# Swapping Residues in a Nanobody Against a PDZ Domain-Containing Protein

The target is a PDZ domain-containing protein from Lophotrochozoa. The structures and the binding effects below are all computed estimates, and no experiment has tested them. Residues are numbered sequentially along each chain.

Target sequence: MSLLTLEAKLERTEPGTPWGFRMQGGKDFSSPLTIQRVNPGSLAAKCGLQVGDIILKIGNTDTNTLRHKEAQNSILQAGNRLDLLLQR

Starting nanobody, the first reference: EVQLVESGGGLVQPGGSLRLSCAASGSTFDILIQAWYRQAPGKGRELVAGINFLGWKKYADSVKGRFTISRDNAKNTLYLQMNSLRPEDTAVYYCAFSVKSRLTGKIPDYWGQGTLVTVSS

Folding the sequences together gives this model.
């Protein structure tokens, strides 16, 4: 078993298209921001996000500084490109 | 490039403690994960503990509550405090550092040469 970091670069054609994943955790929960669900067939699934991936960065922002809602807002504010740094 | 040198291994009785050190030299600004792996005779290498650039730690189930990973960024040194040692902890312990992966690689980018820990009566 190894411990790795991976880049995920998600792209969509319009901001209304859901990325297709859910998160749990955040600074306010004193737990790492973590992928809880990846919807089958979604952009997230096609880009290889997996349940259990820890989200270390959203864009250029370190997630240890973000409350859960702040992380959700950062993802909502993404236009057609969302860059994630994951720990798997 | 980064070079890693482990120290602190040795012979210890069951229930004993050891502290492993991993001194890093070279440029470490690209390092995202610092970890300890071990390899027992006839087995593959397995993750023991890791710490990422945010300070978040992960432990193998077999060592939770007994081992503690830590680091001193000023000294470029990674530590593993091993308490309540058992014969099954006998292995060569390796320090390993990883950068961001572009491939589905399973192996960290930089490895030390290893330090032997033997837990025996």
């Amino acid at each position: 078993m190894s411990l790795l970091t991976l880049e995920a670069k998600l792209e969509r054609t319009e901001p209304g298209t859901p990325w297709g994943f859910r998160m749990q955790g955040g600074k306010d929960f004193s737990s790492p921001l973590t992928i809880q669900r990846v919807n089958p067939g979604s952009l997230a699934a096609k880009c290889g996000l997996q349940v259990g991936d820890i989200i270390l960065k959203i864009g250029n922002t370190d997630t240890n500084t973000l409350r859960h809602k702040e992380a959700q807002n950062s993802i909502l504010q993404a236009g057609n490109r969302l860059d994630l740094l994951l720990q798997r | 490039e980064v070079q890693l040198v482990e120290s602190g291994g040795g012979l210890v009785q069951p229930g004993g403690s050891l502290r492993l050190s991993c001194a890093a030299s070279g440029s470490t600004f690209d390092i995202l994960i610092q970890a300890w792996y071990r390899q027992a005779p006839g087995k593959g290498r397995e993750l023991v503990a890791g710490i990422n650039f945010l300070g978040w730690k992960k432990y193998a189930d077999s060592v939770k509550g007994r081992f503690t990973i830590s680091r001193d960024n000023a000294k470029n040194t990674l530590y593993l405090q091993m308490n309540s040692l058992r014969p099954e902890d006998t292995a060569v312990y390796y320090c390993a550092f990883s950068v961001k992966s572009r491939l589905t690689g399973k192996i960290p980018d930089y490895w030390g040469q290893g330090t032997l820990v033997t837990v025996s009566s």

## CDR3 and CDR2 over the target's strands

What happens when Leu103, in the binder's CDR3, becomes arginine (Leu103Arg)?

Result: predicted binding is much stronger, and this variant becomes the reference. The old leucine only brushes the target's Leu6, and the new arginine has no steady target contact at all. The modelled pose shifts: binder Leu47 now rests against target Met1 and Ser2, while binder Tyr37 gives up its hydrogen bond to the backbone of target Leu3. These contacts don't account for so large a gain. One inference is that a charged side chain suits a water-facing spot better than a greasy one.

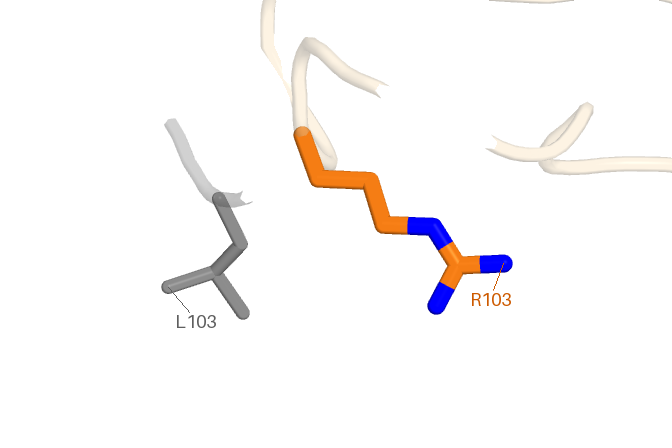
Leu103Arg, with the old side chain in gray and the new one in orange; no target residue is close enough to be drawn. Here and below, any dashes link polar atoms that lie close in one sampled model; only those that persist from model to model count as bonds in the text.

Can a smaller greasy side chain stand in for the phenylalanine at CDR2 position 53 (Phe53Leu)?

Result: the variant scores far below the reference. Phe53 lies against target Leu56, Lys57 and Leu85, and with leucine there the model no longer places the binder confidently. Probably leucine, smaller and without an aromatic ring, covers this patch less well.

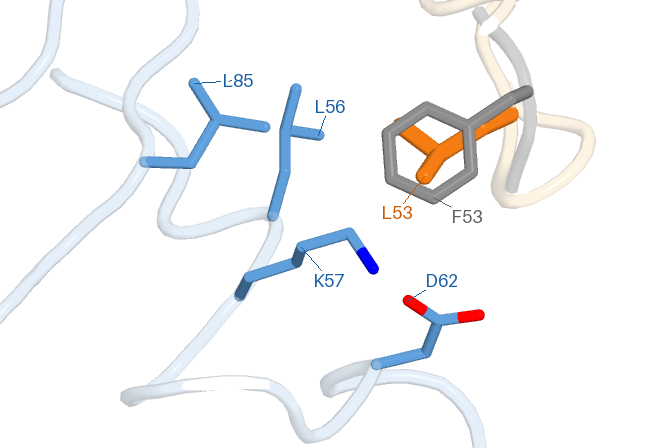
Phe53Leu beside target residues Leu56, Lys57, Asp62 and Leu85.

Does a negative charge at CDR3 position 98 change anything (Ser98Glu)?

Result: the modelled interaction is about as strong as before, so the reference stays. Ser98 has no steady contact, whereas Glu98 hydrogen-bonds to both the backbone and the side chain of target Thr5. Elsewhere, binder Gly105 loses its backbone hydrogen bond to Thr5, and binder Lys58 loses its bond to the backbone of target Ser2. The new polar contacts may simply be offset by those losses.

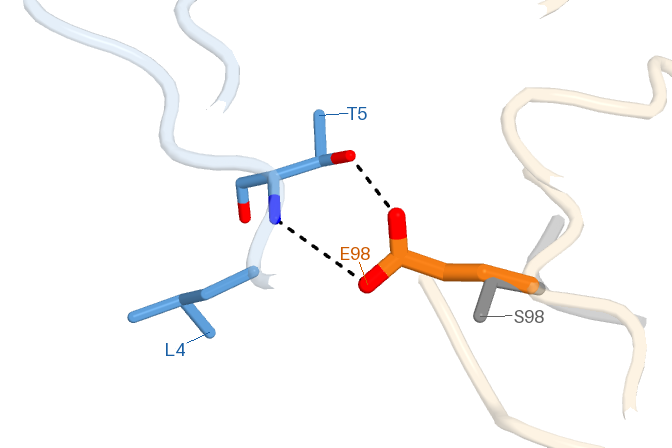
Ser98Glu beside target residues Leu4 and Thr5.

## CDR1 and CDR2 side by side

How does proline fare in place of Ile31 in CDR1 (Ile31Pro)?

Result: predicted affinity is essentially unchanged, and the reference stays. Neither side chain makes a steady contact with the target. Around them contacts trade places: binder Tyr37 regains its bond to the backbone of target Leu3, while Lys58 loses its bond to the backbone of Ser2. With no contact of its own to lose, position 31 plausibly has little direct say.

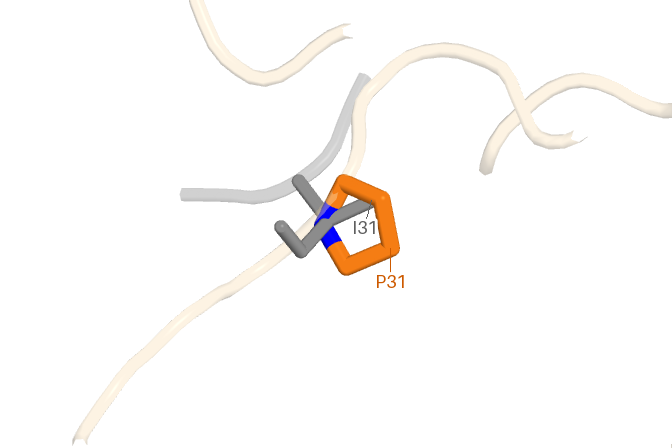
Ile31Pro; no target residue is close enough to be drawn.

What if two CDR2 residues change together, Phe53 to asparagine and Tyr59 to tryptophan (Phe53Asn/Tyr59Trp)?

Result: the pair is predicted to destabilize the complex strongly, and the reference stays. Phe53 covers target Leu56, Lys57 and Leu85, while Tyr59 merely grazes target Met1. The variant has no reliable modelled pose, so its new contacts are unknown. Small, polar asparagine is likely a poor match for the two leucines, but the share due to Tyr59Trp can't be separated.

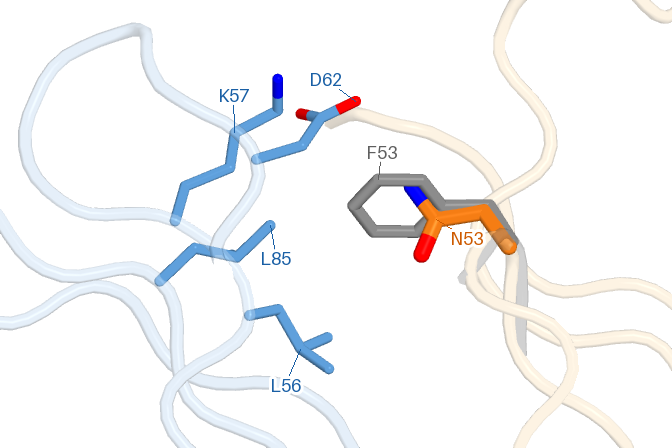
Phe53Asn, from the paired variant, beside target residues Leu56, Lys57, Asp62 and Leu85.

Would an aromatic ring serve at CDR1 position 33 (Ile33Phe)?

Result: the variant is expected to reduce affinity greatly, and it is not carried forward. Ile33 nestles against target Leu3, Leu4 and Thr5. With phenylalanine, the model finds no pose it trusts. The larger ring may not fit where isoleucine does.

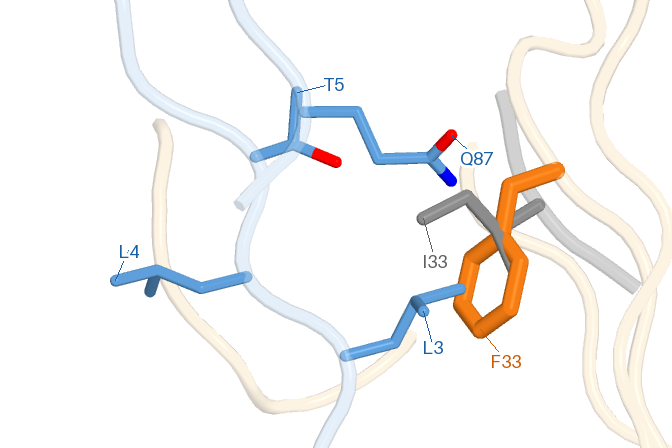
Ile33Phe beside target residues Leu3, Leu4, Thr5 and Gln87.

Is there room for a side chain at Gly50, in CDR2 (Gly50Val)?

Result: predicted binding is far weaker, leaving the reference in place. Gly50 only skims target Leu3, and the valine variant cannot be placed with confidence. The likely problem is added bulk where glycine has no side chain.

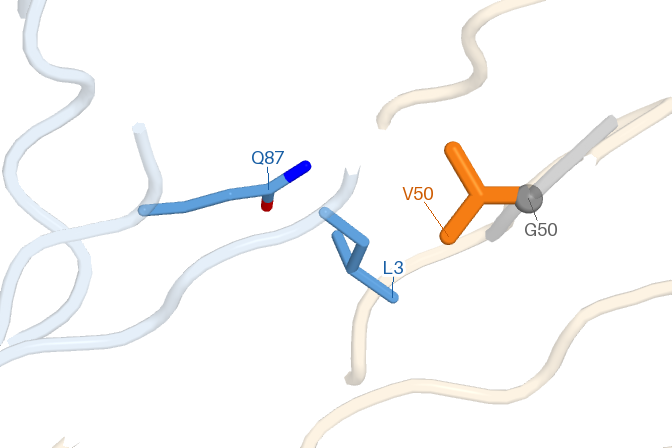
Gly50Val beside target residues Leu3 and Gln87.

## The later part of CDR3 and its neighbors

What follows when CDR1 Leu32 becomes phenylalanine and CDR3 Gly105 becomes leucine (Leu32Phe/Gly105Leu)?

Result: the modelled interaction gets much weaker, and the reference holds. Leu32 rests against target Thr5, while Phe32 moves to target Leu85. Gly105 shares a backbone hydrogen bond with Thr5, which Leu105 replaces with contact to target Leu4. The pose shifts, and binder Lys100 gains contact with target Glu7 and Leu85, evidently without making up the difference. Both new side chains are bulkier, which may disturb the fit, but neither swap can be blamed alone.

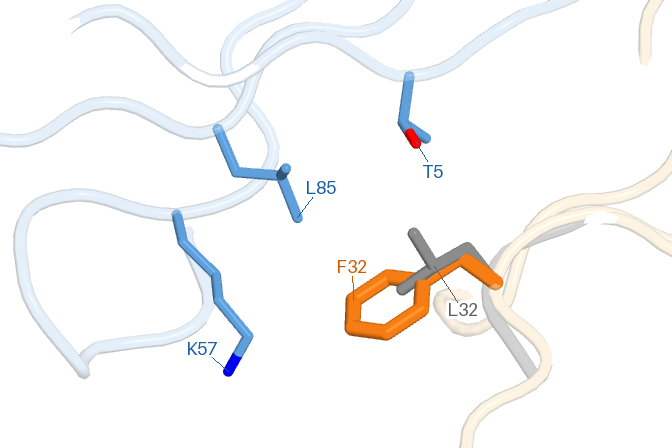
Leu32Phe, from the paired variant, beside target residues Thr5, Lys57 and Leu85.

Can CDR3 position 107 do without its side chain (Ile107Gly)?

Result: the variant scores above the reference and replaces it. Ile107 has no steady target contact, and Gly107 just skims target Leu3 and Leu4. Meanwhile binder Tyr37 bonds to the backbone of Leu3 again, and Leu47 restores a backbone-to-backbone hydrogen bond with target Met1. Removing an idle, bulky greasy group perhaps lets its neighbors settle.

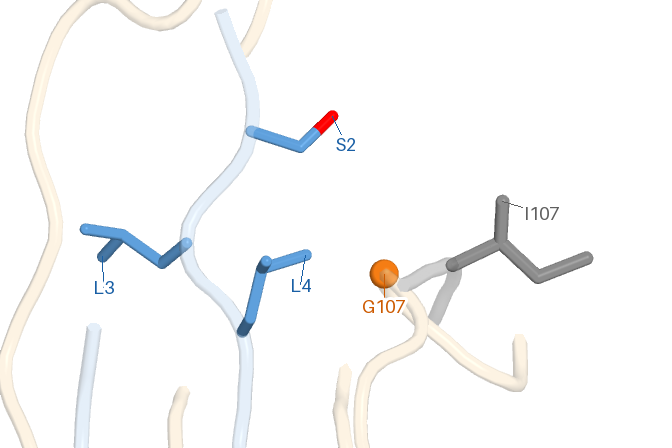
Ile107Gly beside target residues Ser2, Leu3 and Leu4.

How do arginine at CDR2 position 58 and serine at CDR3 position 108 do together (Lys58Arg/Pro108Ser)?

Result: the pair is expected to reduce affinity, so the reference stays. Lys58 leans on target Leu3, whereas Arg58 hydrogen-bonds to the backbone of target Arg88. Pro108 grazes Leu3, and Ser108 has no steady contact. The pose shifts, and binder Leu32 comes away from target Thr5. Serine's smaller, polar side chain may suit Leu3 less well, but this pair alone doesn't show which swap matters.

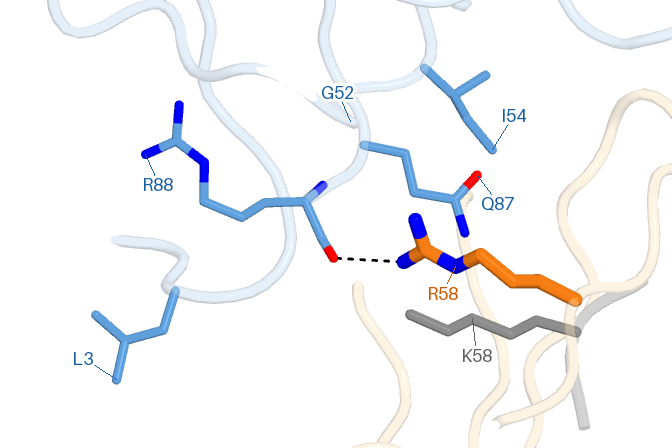
Lys58Arg, from the paired variant, beside target residues Leu3, Gly52, Ile54, Gln87 and Arg88.

And arginine at CDR2 position 50 with alanine at CDR3 position 108 (Gly50Arg/Pro108Ala)?

Result: predicted binding is far weaker, and the reference is kept. Gly50 and Pro108 both touch target Leu3 lightly. Arg50 reaches only a glancing contact with target Gln87 and Arg88, and Ala108 has none that lasts. In the shifted pose, binder Leu47 loses its backbone bond to target Met1. Bulk at position 50 is again a plausible cause, though the swaps are not tested separately here.

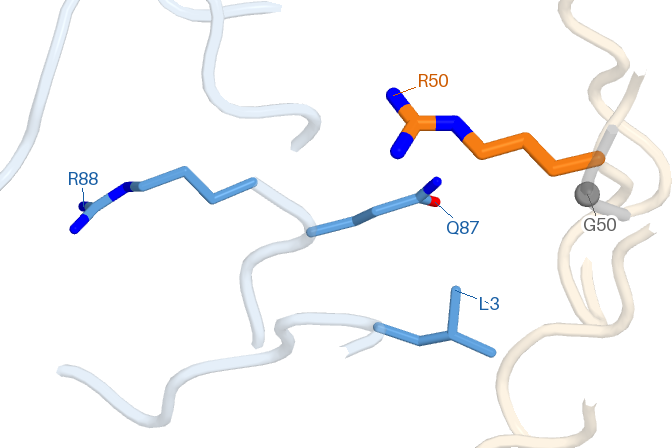
Gly50Arg, from the paired variant, beside target residues Leu3, Gln87 and Arg88.

## CDR1, CDR2 and CDR3 in combination

Can two leucines, Leu32 in CDR1 and Leu54 in CDR2, give way to smaller, more polar residues (Leu32Ser/Leu54Thr)?

Result: the variant scores far below the reference, which remains. Leu32 lies against target Thr5 and Leu85, and Leu54 against target Leu56, Asp62 and Asn64. After the swaps no dependable pose emerges. Losing greasy surface at both places probably hurts, but the damage can't be divided between them.

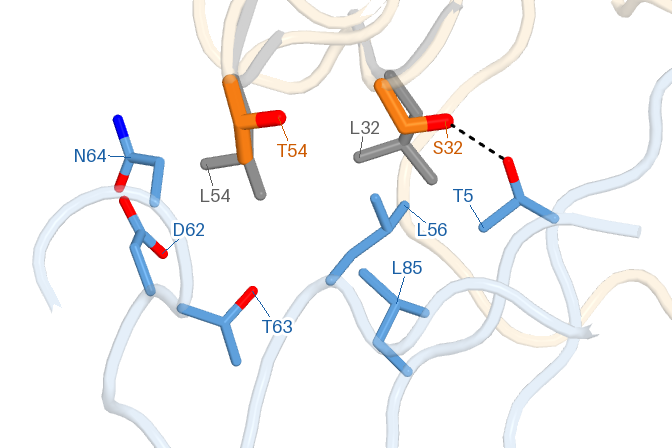
Leu32Ser/Leu54Thr beside target residues Thr5, Leu56, Asp62, Thr63, Asn64 and Leu85.

What does leucine at CDR2 position 53 do when CDR3 Pro108 also becomes methionine (Phe53Leu/Pro108Met)?

Result: the pair is predicted to destabilize the complex severely and is set aside. Leu53 keeps target Leu56 but loses Lys57 and Leu85, while Met108 touches target Leu3 as lightly as proline does. Binder Thr104 also loses its hydrogen bond to the backbone of target Glu7. The smaller side chain at 53 fits the weakening, in line with Phe53Leu alone, though methionine may contribute.

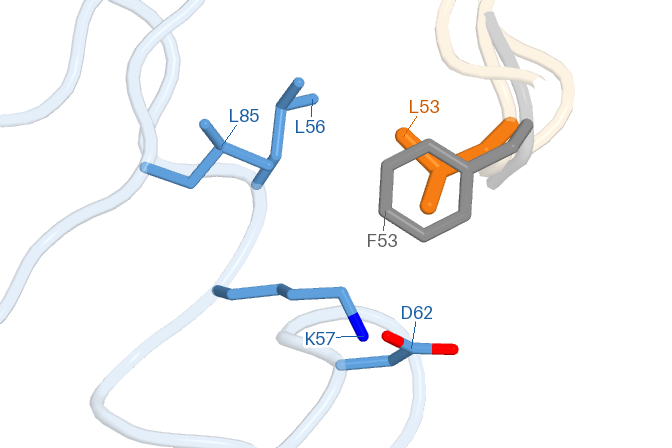
Phe53Leu, from the paired variant, beside target residues Leu56, Lys57, Asp62 and Leu85.

What does serine do at CDR3 position 108 on its own (Pro108Ser)?

Result: predicted binding is weaker, and the reference stands. Proline's light touch on target Leu3 disappears and the pose shifts. Binder Lys100 gains a salt bridge with target Glu7, but Leu47 loses both its contact with Leu3 and its backbone bond to Met1. A small polar side chain seems a poor replacement for proline here, and this swap alone is enough to cost predicted affinity.

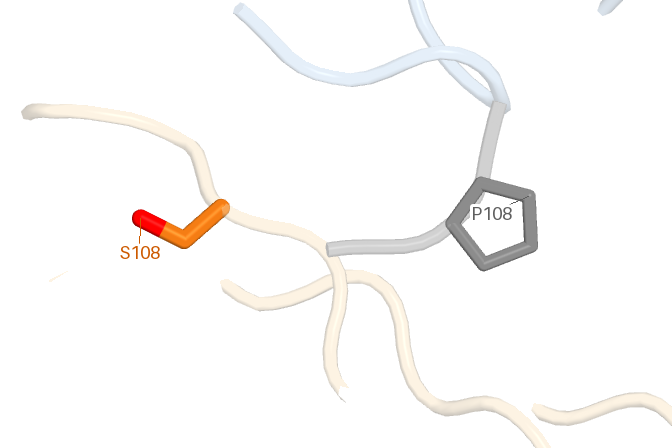
Pro108Ser; no target residue is close enough to be drawn.

How do tyrosine at CDR2 position 56 and glutamate at CDR3 position 98 work together (Trp56Tyr/Ser98Glu)?

Result: the pair is expected to enhance affinity and becomes the new reference. Trp56 sits against target Ser30, Ser31 and Pro32, whereas Tyr56 meets Pro32, Ile54 and Leu56. Ser98 only brushes target Thr5, while Glu98 hydrogen-bonds to its backbone and side chain and also touches Leu4. The added polar and greasy contacts plausibly help. Ser98Glu alone made no clear difference in an earlier reference, but Trp56Tyr is never tested alone, so the credit stays shared.

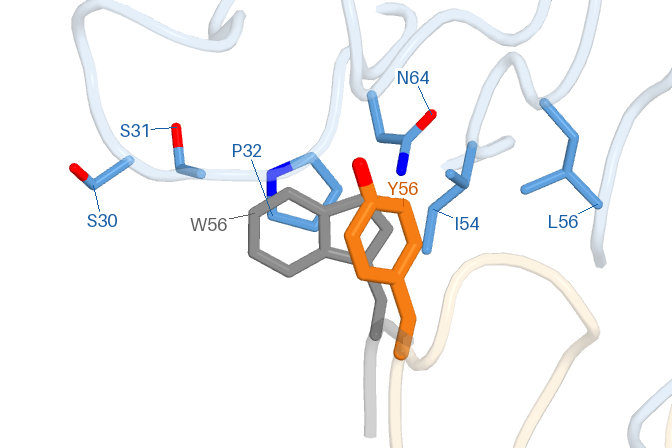
Trp56Tyr, from the paired variant, beside target residues Ser30, Ser31, Pro32, Ile54, Leu56 and Asn64.

Do isoleucine at CDR2 position 54 and threonine at CDR3 position 98 hold the interface (Leu54Ile/Glu98Thr)?

Result: the modelled interaction becomes far weaker, and the reference is unchanged. Leu54 touches target Leu56, Asp62 and Asn64, while Ile54 touches Pro32 and Asn64. Thr98 keeps only a faint contact with target Thr5, without glutamate's hydrogen bonds. Losing that charged, longer side chain may matter, but so may the new shape at 54.

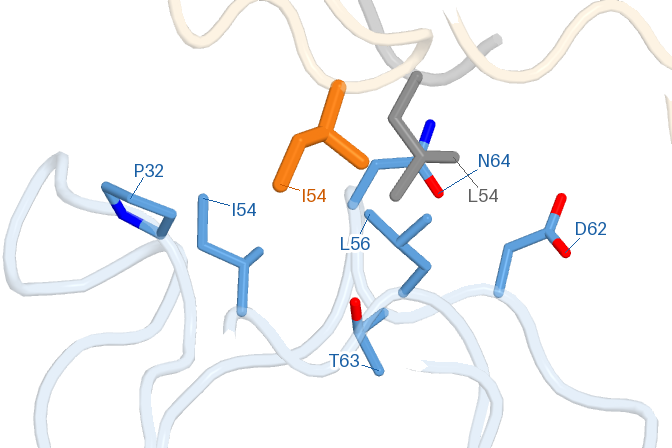
Leu54Ile, from the paired variant, beside target residues Pro32, Ile54, Leu56, Asp62, Thr63 and Asn64.

The overall best design therefore carries Leu103Arg, Ile107Gly, Trp56Tyr and Ser98Glu, and its predicted binding is much stronger than the starting nanobody's.

Final nanobody: EVQLVESGGGLVQPGGSLRLSCAASGSTFDILIQAWYRQAPGKGRELVAGINFLGYKKYADSVKGRFTISRDNAKNTLYLQMNSLRPEDTAVYYCAFEVKSRRTGKGPDYWGQGTLVTVSS

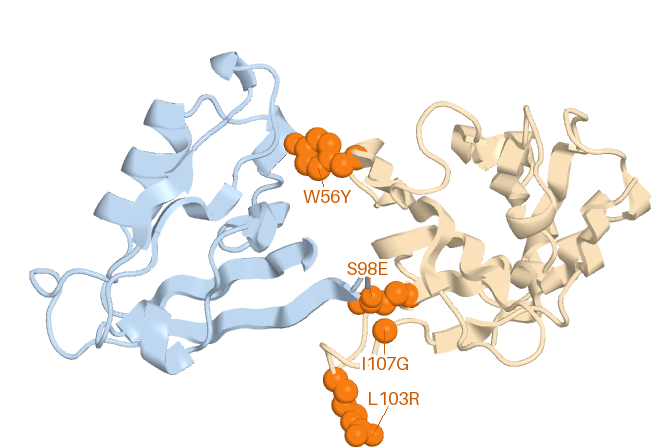
The whole final complex, with the target in pale blue, the binder in pale orange and the side chains that differ from the start as orange spheres.

## What this target wants from a binder

The predictions favor a greasy binder surface over the target's leucine-rich strands. Phe53 is the clearest anchor: its large aromatic ring covers target Leu56, Lys57 and Leu85, and every replacement tried scores far lower. Ile33 is best kept as it is, against target Leu3, Leu4 and Thr5, since phenylalanine fares badly. Leu32 and Leu54 also appear to need their leucines, though they change only in pairs.

Position 50 favors glycine, and bulk there is best avoided. Position 108 favors proline over serine, while the evidence on alanine and methionine is tangled with other swaps. Glutamate at 98 offers hydrogen bonds to target Thr5, and tyrosine at 56 reaches Pro32, Ile54 and Leu56, but their benefit is shown only together. Where a side chain finds no steady partner, greasy bulk seems dispensable: arginine at 103 and glycine at 107 are both predicted to help, for reasons the contacts only partly explain.